# Mutational analysis of a nanobody designed against an AraC/XylS-type helix-turn-helix domain

The nanobody covered a largely helical surface of an HTH araC/xylS-type domain-containing protein from Actinomycetes. On this surface, charged and polar side chains from one helix lay beside a patch of aliphatic and aromatic residues that continued into neighbouring loops. All structures and effects on binding described here were computed, not measured.

Target sequence: MRCAHGLVRSWVSGVRIRHAQDVLETTDHTVDRIAAQTGFPTTSNFRSQFTQLLGVTPGAYRKVFRPQASRTGA

Starting nanobody sequence: QVQLQESGGGLVQAGGSLRLSCAASGRTLSDYLVGWFRQAPGKEREFVAAIRWRGGGTYDADSVKGRFAISRDNAKNTVYLQMNSLKPEDTAVYYCAANELGLLGPRESLYDYWGQGTQVTVSS

Predicted structure:
């Protein structure tokens, strides 16, 4: 951890987004379900934080950054 | 904290191969995502490939899929980018980058640590 209060808040959001990336990569769960599974208060909040941090939407992320060859056939 | 140093760049003929190395020092990469970006003159840095230390997952940009392979050697704390079937459009400075939360994404600001870059030039 670098800085006390600012990094702690960023770290918590980052940890939740990291978990959401795992779920996006390994399942076909809806974005609504993923927001709930990863502890975001609403789907809108999840989409906003995900996009603000990563620069791509959850849907776009799933299409591009899936680790298996299923990104076009799934 | 962690310091990254790229090596292995150079001049290569189209269709040829190169292997880039990214050696980390100061800290082990145990929870990091390590990735490669590249930047051609006048263009923004572009995501190329990444590997998570845990889970072993690898990720490739479409422009390099099937041609580039990322890998790691845990004992050497080093990540490699094997580049095959090189094309003139692969000409760029290649940067190794890391973030300690394991976050994968194309945005440069996600990455806390950067190497100085290694030039790859592919002649036609």
């Amino acid at each position: 951890m670098r800085c006390a209060h600012g990094l702690v808040r960023s770290w918590v959001s980052g940890v939740r987004i990291r978990h959401a990336q795992d779920v996006l990569e390994t399942t076909d769960h809806t974005v609504d379900r993923i927001a709930a599974q990863t502890g975001f208060p609403t789907t809108s909040n999840f989409r906003s934080q995900f996009t603000q941090l990563l620069g791509v939407t959850p849907g776009a992320y799933r299409k591009v950054f899936r680790p298996q060859a299923s990104r076009t056939g799934a | 904290q962690v310091q990254l140093q790229e090596s292995g760049g150079g001049l290569v003929q189209a269709g040829g191969s190169l292997r880039l190395s990214c050696a980390a020092s100061g800290r082990t990469l145990s929870d990091y995502l390590v990735g490669w970006f590249r930047q051609a003159p006048g263009k923004e840095r572009e995501f190329v490939a990444a590997i998570r230390w845990r889970g072993g997952g690898t990720y490739d940009a479409d422009s390099v899929k099937g041609r580039f392979a990322i890998s790691r050697d845990n004992a050497k704390n080093t990540v490699y980018l094997q580049m095959n079937s090189l094309k003139p459009e692969d000409t760029a400075v290649y940067y190794c980058a890391a973030n300690e939360l394991g976050l994968l994404g194309p945005r440069e600001s996600l990455y806390d640590y950067w190497g100085q870059g290694t030039q790859v030039t592919v002649s036609s």

Residues are numbered sequentially along each chain, not by an antibody scheme. In the starting model, CDR3 supplied most of the interface: binder Leu101 lay against target Trp11, and binder Leu103, Leu104, Pro106 and Leu110 covered the hydrophobic patch. From CDR2, binder Arg52 reached target Gln21 and Glu25. Each variant was made from and compared with the reference, meaning the best design up to that point.

## 1. Glu100→Thr, Leu110→Glu and Asp112→Glu

Together, the CDR3 mutations Glu100→Thr, Leu110→Glu and Asp112→Glu had a strongly negative predicted effect, and the starting design remained the reference. Leu110 had covered target Leu53 and Leu54, Asp112 had formed a salt bridge with target Arg2, and Glu100 had made no stable contact. The variant could not be placed reliably. A carboxylate facing two leucines is a plausible cause, although no mutation was isolated.

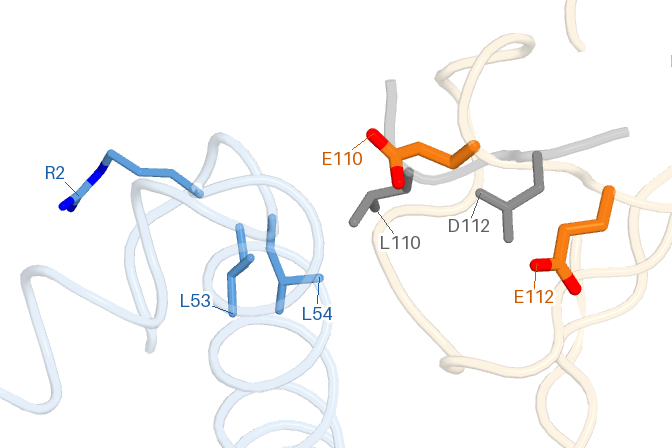
Binder Leu110→Glu and Asp112→Glu, with old side chains in gray, new ones in orange, and target Arg2, Leu53 and Leu54 in blue. Here and below, any dashes link polar atoms that lie close in one sampled model; only those that persist from model to model count as bonds in the text.

## 2. Arg52→Gly, Glu100→Gln and Arg107→Gly

The variant carrying Arg52→Gly, Glu100→Gln and Arg107→Gly greatly underperformed in silico and gave no dependable binding mode. Arg52 had provided a hydrogen bond to target Gln21 and a salt bridge to Glu25, while Arg107 in CDR3 had bonded to the backbone of target Gln52. Glycine cannot replace these side-chain interactions, but the loss could not be apportioned among the three mutations.

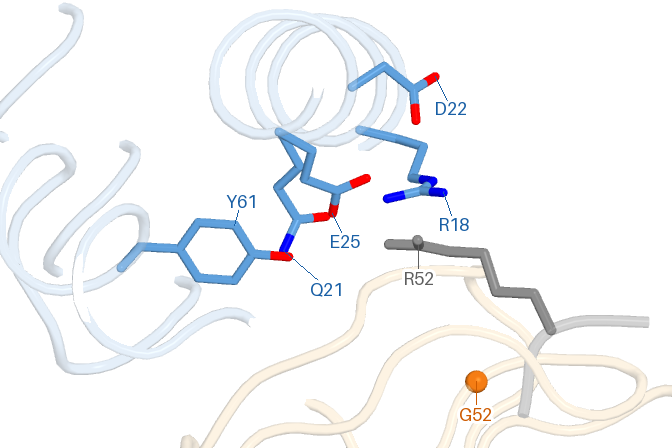
Binder Arg52→Gly beside target Arg18, Gln21 and Glu25.

## 3. Leu103→Asp

For Leu103→Asp in CDR3, the predicted effect was strongly negative. The leucine had nestled against target Ile17, Arg18 and Leu53, and the variant had no well-defined pose. Although aspartate might have paired with Arg18, this site appeared to need nonpolar bulk more than a complementary charge.

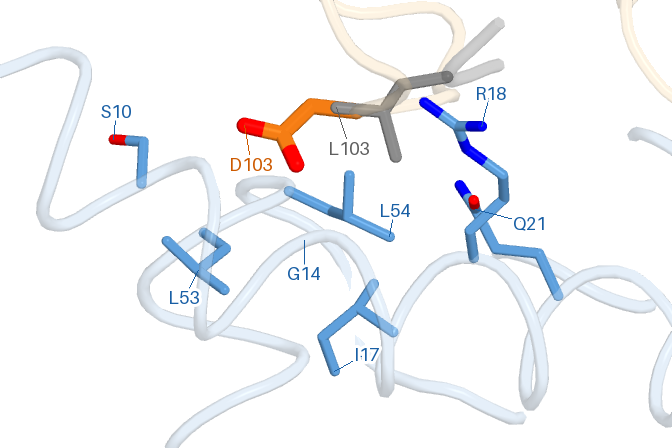
Binder Leu103→Asp among target Ile17, Arg18, Leu53 and Leu54.

## 4. Leu104→Lys

Leu104→Lys, at the next CDR3 position, underperformed in silico. Lysine kept the backbone hydrogen bond to target Gln21 and the contact with Tyr61, and added a salt bridge to Glu25, but lost the packing against Phe65. Elsewhere, binder Arg52 gained a salt bridge to target Asp22, and binder Gly102 lost its backbone bond to target Arg18. The new ion pairs apparently did not offset these losses.

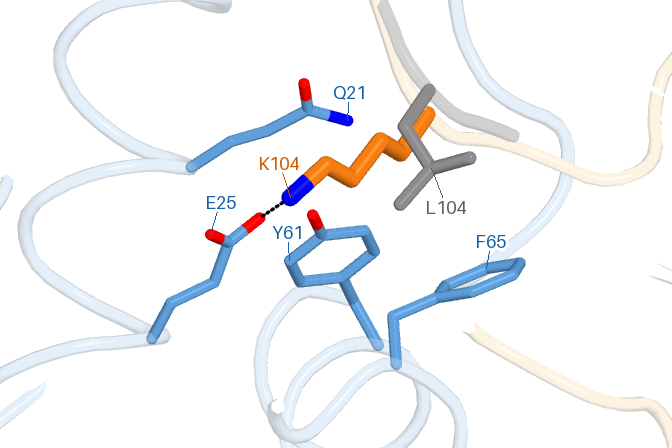
Binder Leu104→Lys with target Gln21, Glu25, Tyr61 and Phe65.

## 5. Tyr59→Asn

The predicted effect of Tyr59→Asn in CDR2 was negative. Tyrosine had only grazed target Phe65, and asparagine made similarly marginal contact with target Val64. These contacts did not explain the decline.

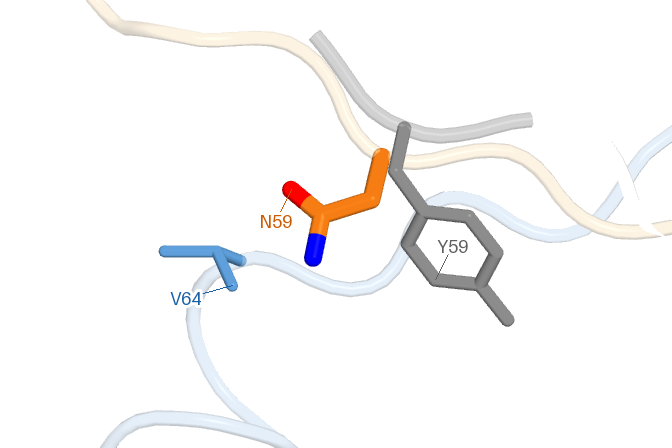
Binder Tyr59→Asn near target Val64, with the old binder laid onto the new pose.

## 6. Tyr113→Glu

Tyr113→Glu in CDR3 outperformed the starting design in silico, and this variant became the reference. Neither residue contacted the target steadily, but the pose shifted and binder Thr58 gained a backbone-to-backbone hydrogen bond with target Gln68. The benefit may therefore have been indirect, arising from how CDR2 met the target.

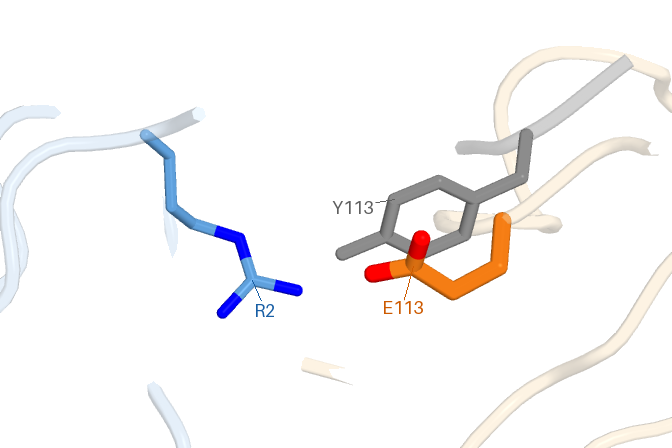
Binder Tyr113→Glu shown with target Arg2.

## 7. Pro106→Val

Against the new reference, Pro106→Val in CDR3 had a large negative predicted effect. Proline had rested on target Val56 and Phe65, whereas valine lay against Gly55 and formed a main-chain hydrogen bond with Leu54. Binder Phe47 also lost contact with target Phe65. In this background, the lost hydrophobic packing probably outweighed the added bond.

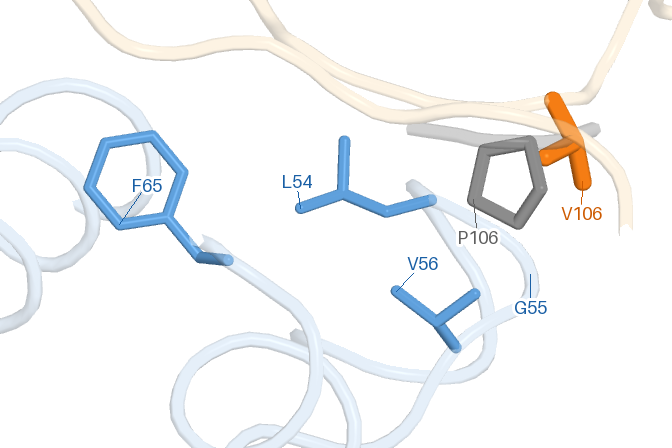
Binder Pro106→Val beside target Leu54, Gly55, Val56 and Phe65.

## 8. Leu104→His

With Leu104→His, the nanobody underperformed by a wide margin in silico. Leucine had lain against target Tyr61 and Phe65 while its backbone bonded to Gln21, and no reliable complex was obtained with histidine. As with lysine, the result suggested that a more polar side chain suited this aromatic surface poorly.

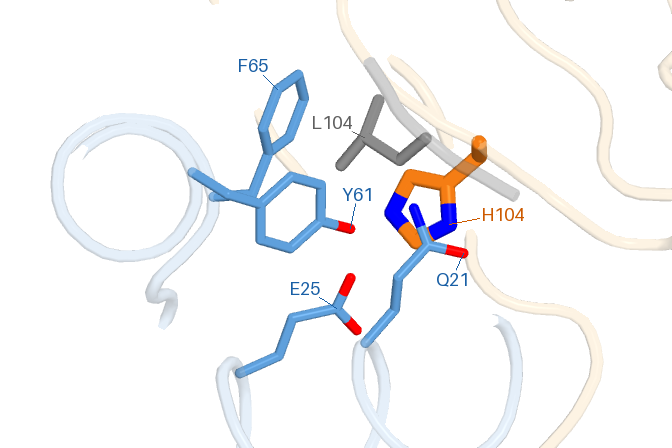
Binder Leu104→His with target Gln21, Tyr61 and Phe65.

## 9. Tyr59→Ser, Gly102→Ser and Leu104→Val

Combining Tyr59→Ser, Gly102→Ser and Leu104→Val gave a strongly negative predicted effect and left the pose uncertain. In the current reference, Tyr59 hydrogen-bonded to target Glu25 and also lay against Phe65, Arg66 and Pro67. The backbones of binder Gly102 and Leu104 bonded to target Arg18 and Gln21, respectively. Shortening two packing side chains may have been costly, but the individual contributions were unresolved.

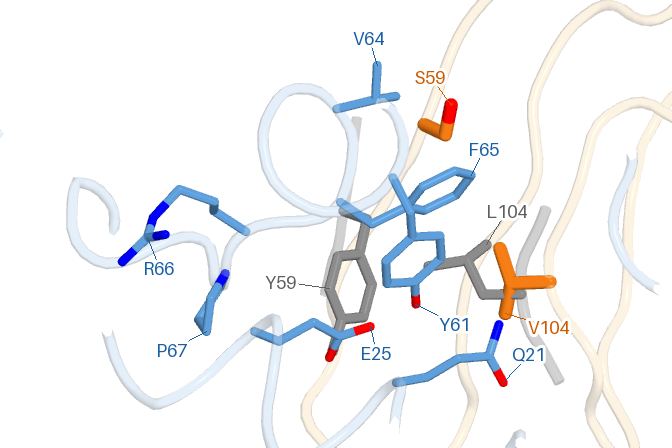
Binder Leu104→Val and Tyr59→Ser with target Gln21, Glu25, Tyr61, Phe65 and Pro67.

## 10. Gly57→Thr

Gly57→Thr in CDR2 had a positive predicted effect and was carried forward with Tyr113→Glu. Glycine had made no persistent contact, whereas threonine packed against target Pro67. The added side chain presumably extended the interface onto this target loop.

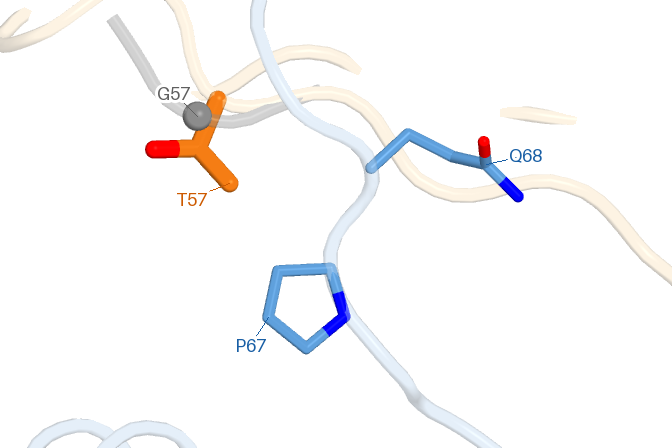
Binder Gly57→Thr near target Pro67 and Gln68.

## 11. Gly102→Glu

The CDR3 variant Gly102→Glu greatly underperformed the updated reference in silico. The backbone hydrogen bond to target Arg18 disappeared, and glutamate only brushed Arg18 and Gln21. As the pose shifted, binder Thr57 moved from target Pro67 to Phe65 and binder Tyr59 reached target Val64, while binder Phe47 and Thr58 lost their contacts with target Phe65 and Gln68, respectively. Losing backbone bonds without gaining a salt bridge may account for the result.

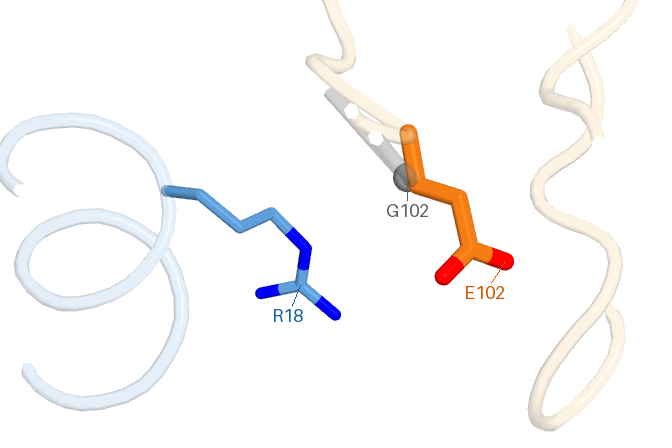
Binder Gly102→Glu next to target Arg18.

## 12. Pro106→Val

When Pro106→Val recurred, now alongside Thr57, its predicted effect was again strongly negative. Packing against target Val56 and Phe65 gave way to a glancing contact with Leu54, and binder Phe47 again parted from target Phe65. A new contact between binder Arg107 and target Leu54 seemed insufficient to compensate.

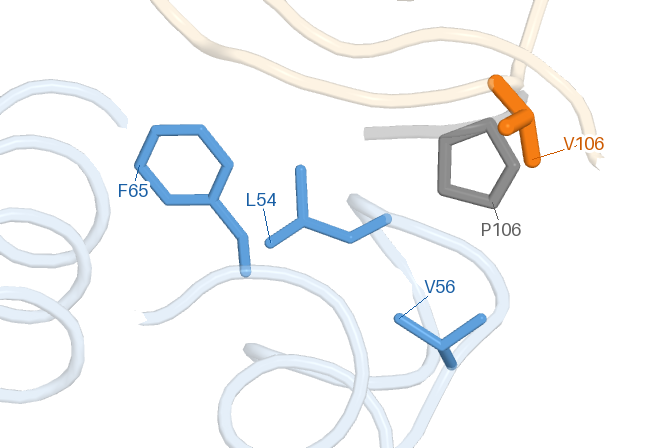
Binder Pro106→Val with target Leu54, Val56 and Phe65.

## 13. Leu103→Gly

Leu103→Gly underperformed severely in silico, and no credible pose emerged. It removed the side chain that had contacted target Ile17, Arg18 and Leu53 without introducing a charge. Taken with the aspartate variant, this pointed to the leucine's packing itself as important.

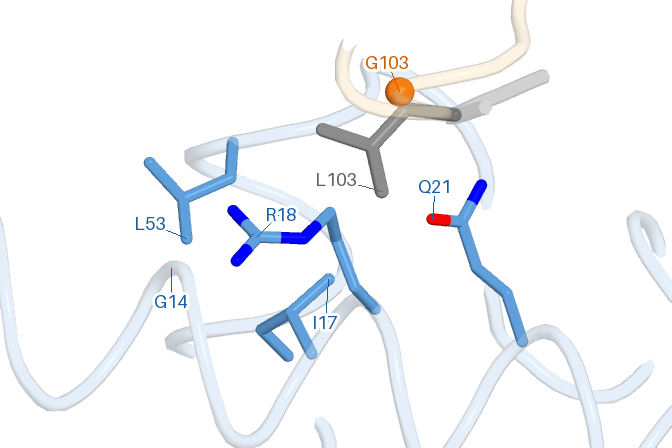
Binder Leu103→Gly among target Ile17, Arg18 and Leu53.

## 14. Arg52→Leu, Leu101→Ile and Arg107→Phe

The joint predicted effect of Arg52→Leu, Leu101→Ile and Arg107→Phe was large and negative, with no trustworthy placement of the nanobody. Leu101 had contacted target Trp11 and Gly14, and the arginines had made polar bonds to target Gln21, Glu25 and Gln52. Hydrophobic side chains cannot supply such bonds, although the altered branching at position 101 could also have contributed.

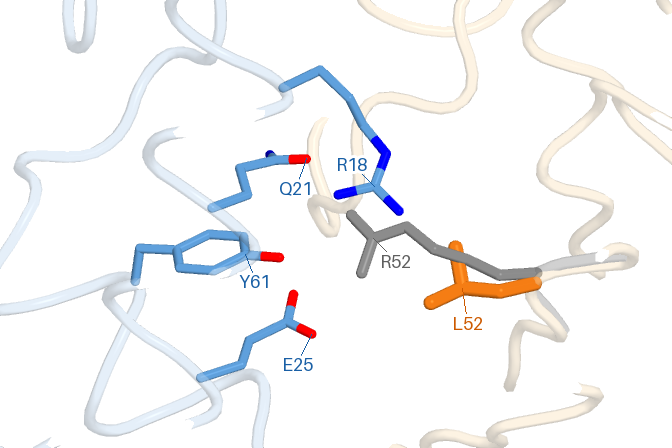
Binder Arg52→Leu near target Arg18, Gln21 and Glu25, with the variant laid onto the earlier design's pose.

## 15. Gly105→Lys

Introducing Gly105→Lys into CDR3 produced a variant that greatly underperformed in silico and could not be confidently positioned. Glycine had scarcely touched target Phe65, so lost contacts offered little explanation. The loop may have lacked room for lysine or required a backbone conformation favored by glycine.

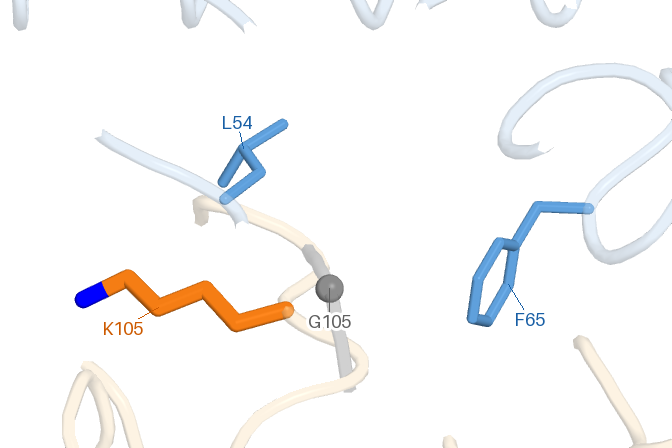
Binder Gly105→Lys with target Leu54 and Phe65.

## 16. Arg52→Ser

On its own, Arg52→Ser had a strongly negative predicted effect and left the binding mode unresolved. Arginine had lain against target Arg18, despite their like charges, while bonding to Gln21 and Glu25. Serine is uncharged and probably too short to reach these partners. This variant isolated the importance of Arg52, which the earlier combinations could only suggest.

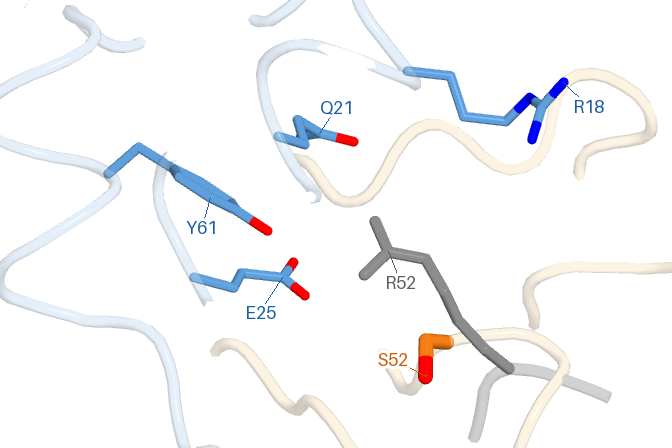
Binder Arg52→Ser beside target Arg18, Gln21 and Glu25.

## 17. Leu33→Val, Gly102→Glu and Pro106→Val

The variant combining Leu33→Val, Gly102→Glu and Pro106→Val outperformed the reference in silico, and all three mutations were carried forward. Position 33 in CDR1 had no stable target contact before or after. In a shifted pose, Glu102 retained the backbone bond to target Arg18, and Val106 formed a main-chain bond with target Leu54 while covering both Gly55 and Val56.

CDR2 also resettled: Thr57 moved from target Pro67 to Phe65, Thr58 switched its backbone partner from target Gln68 to Arg66, and Tyr59 gained contact with target Val56. Binder Phe47 no longer met target Phe65.

Gly102→Glu and Pro106→Val had each been strongly unfavorable alone, so their effects depended on context. The smaller residue at position 33 may have let the loops rearrange, or the two CDR3 mutations may have accommodated each other; no variant distinguished these possibilities.

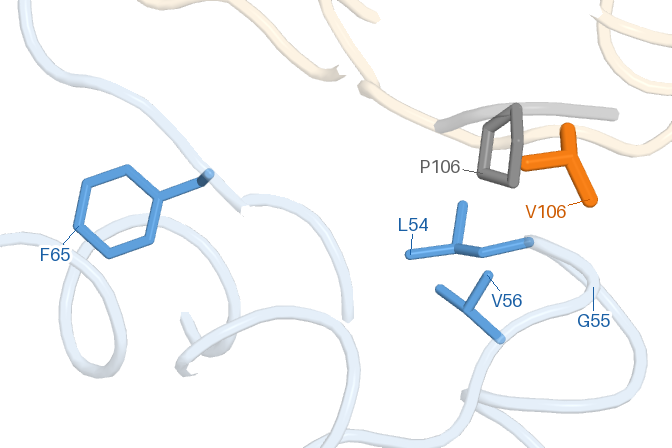
Binder Pro106→Val alongside target Leu54, Gly55, Val56 and Phe65.

## 18. Gly55→Asn, Thr58→Trp and Leu103→Met

For the binder mutations Gly55→Asn, Thr58→Trp and Leu103→Met, the predicted effect was strongly negative. In CDR2, Asn55 remained peripheral, and Trp58 kept the backbone bond to target Arg66 while adding packing against it. Met103 retained target Arg18, Leu53 and Leu54 but exchanged Ile17 for Gly14, and binder Arg107 gained packing against target Leu54. Losing Ile17 may have mattered, but these modest changes did not clearly explain so large a decline.

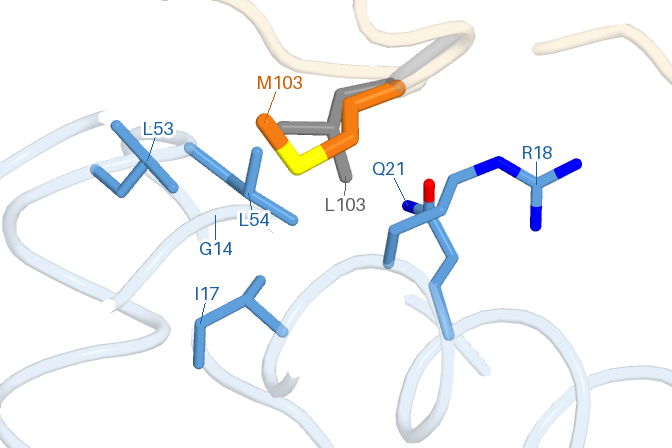
Binder Leu103→Met among target Gly14, Ile17, Arg18, Leu53 and Leu54.

## 19. Leu104→Gln

Leu104→Gln underperformed the reference by a large margin in silico. Glutamine preserved the backbone bond to target Gln21 and the contact with Tyr61, and also packed against Gln21, but binder Arg107 lost its hydrogen bond to the backbone of target Thr51. With local contacts retained, the cost of partly burying a polar amide is a possible explanation.

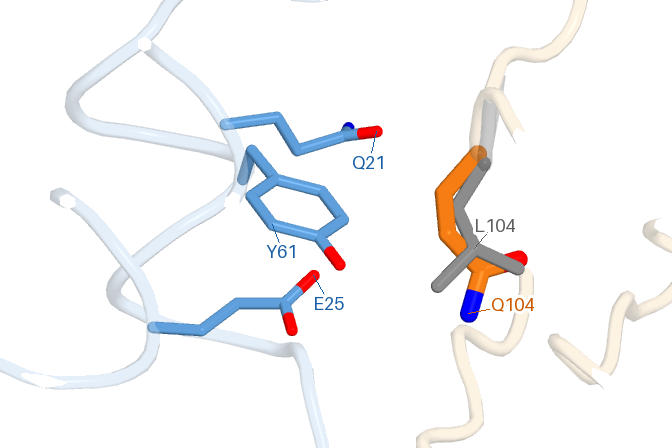
Binder Leu104→Gln with target Gln21, Glu25 and Tyr61.

## Final design and target preferences

Variant 17 was the best overall and far outperformed the starting design in silico. It carried Leu33→Val, Gly57→Thr, Gly102→Glu, Pro106→Val and Tyr113→Glu, and its interface was predicted with confidence.

Final nanobody sequence: QVQLQESGGGLVQAGGSLRLSCAASGRTLSDYVVGWFRQAPGKEREFVAAIRWRGGTTYDADSVKGRFAISRDNAKNTVYLQMNSLKPEDTAVYYCAANELELLGVRESLYDEWGQGTQVTVSS

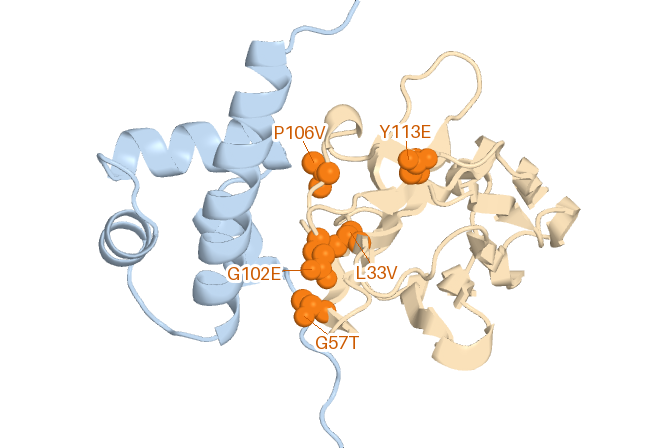
The final complex, with the target in pale blue, the binder in pale orange and side chains that differ from the start as orange spheres.

The predictions favored a hydrophobic CDR3 core, with binder Leu103 against target Ile17, Arg18, Leu53 and Leu54, binder Leu104 against target Tyr61, and further leucines at positions 101 and 110. Beside this core, they favored arginine at binder position 52, long enough to engage target Gln21 and Glu25, while binder Arg107 bonded to the target backbone at Thr51, Gln52 and Leu54. In CDR2, threonine at 57 and tyrosine at 59 extended the packing around target Phe65. Binder positions 58, 102, 104 and 106 contributed backbone hydrogen bonds, suggesting that loop geometry mattered alongside side-chain chemistry.

The predictions disfavored shortening Arg52 or Tyr59, placing aspartate or glycine at 103, and introducing lysine at 105. Polar side chains at 104 were also unfavorable, even when one added a salt bridge. Glu102 and Val106 were favored only when introduced together with Val33, and neither was favored as a single mutation.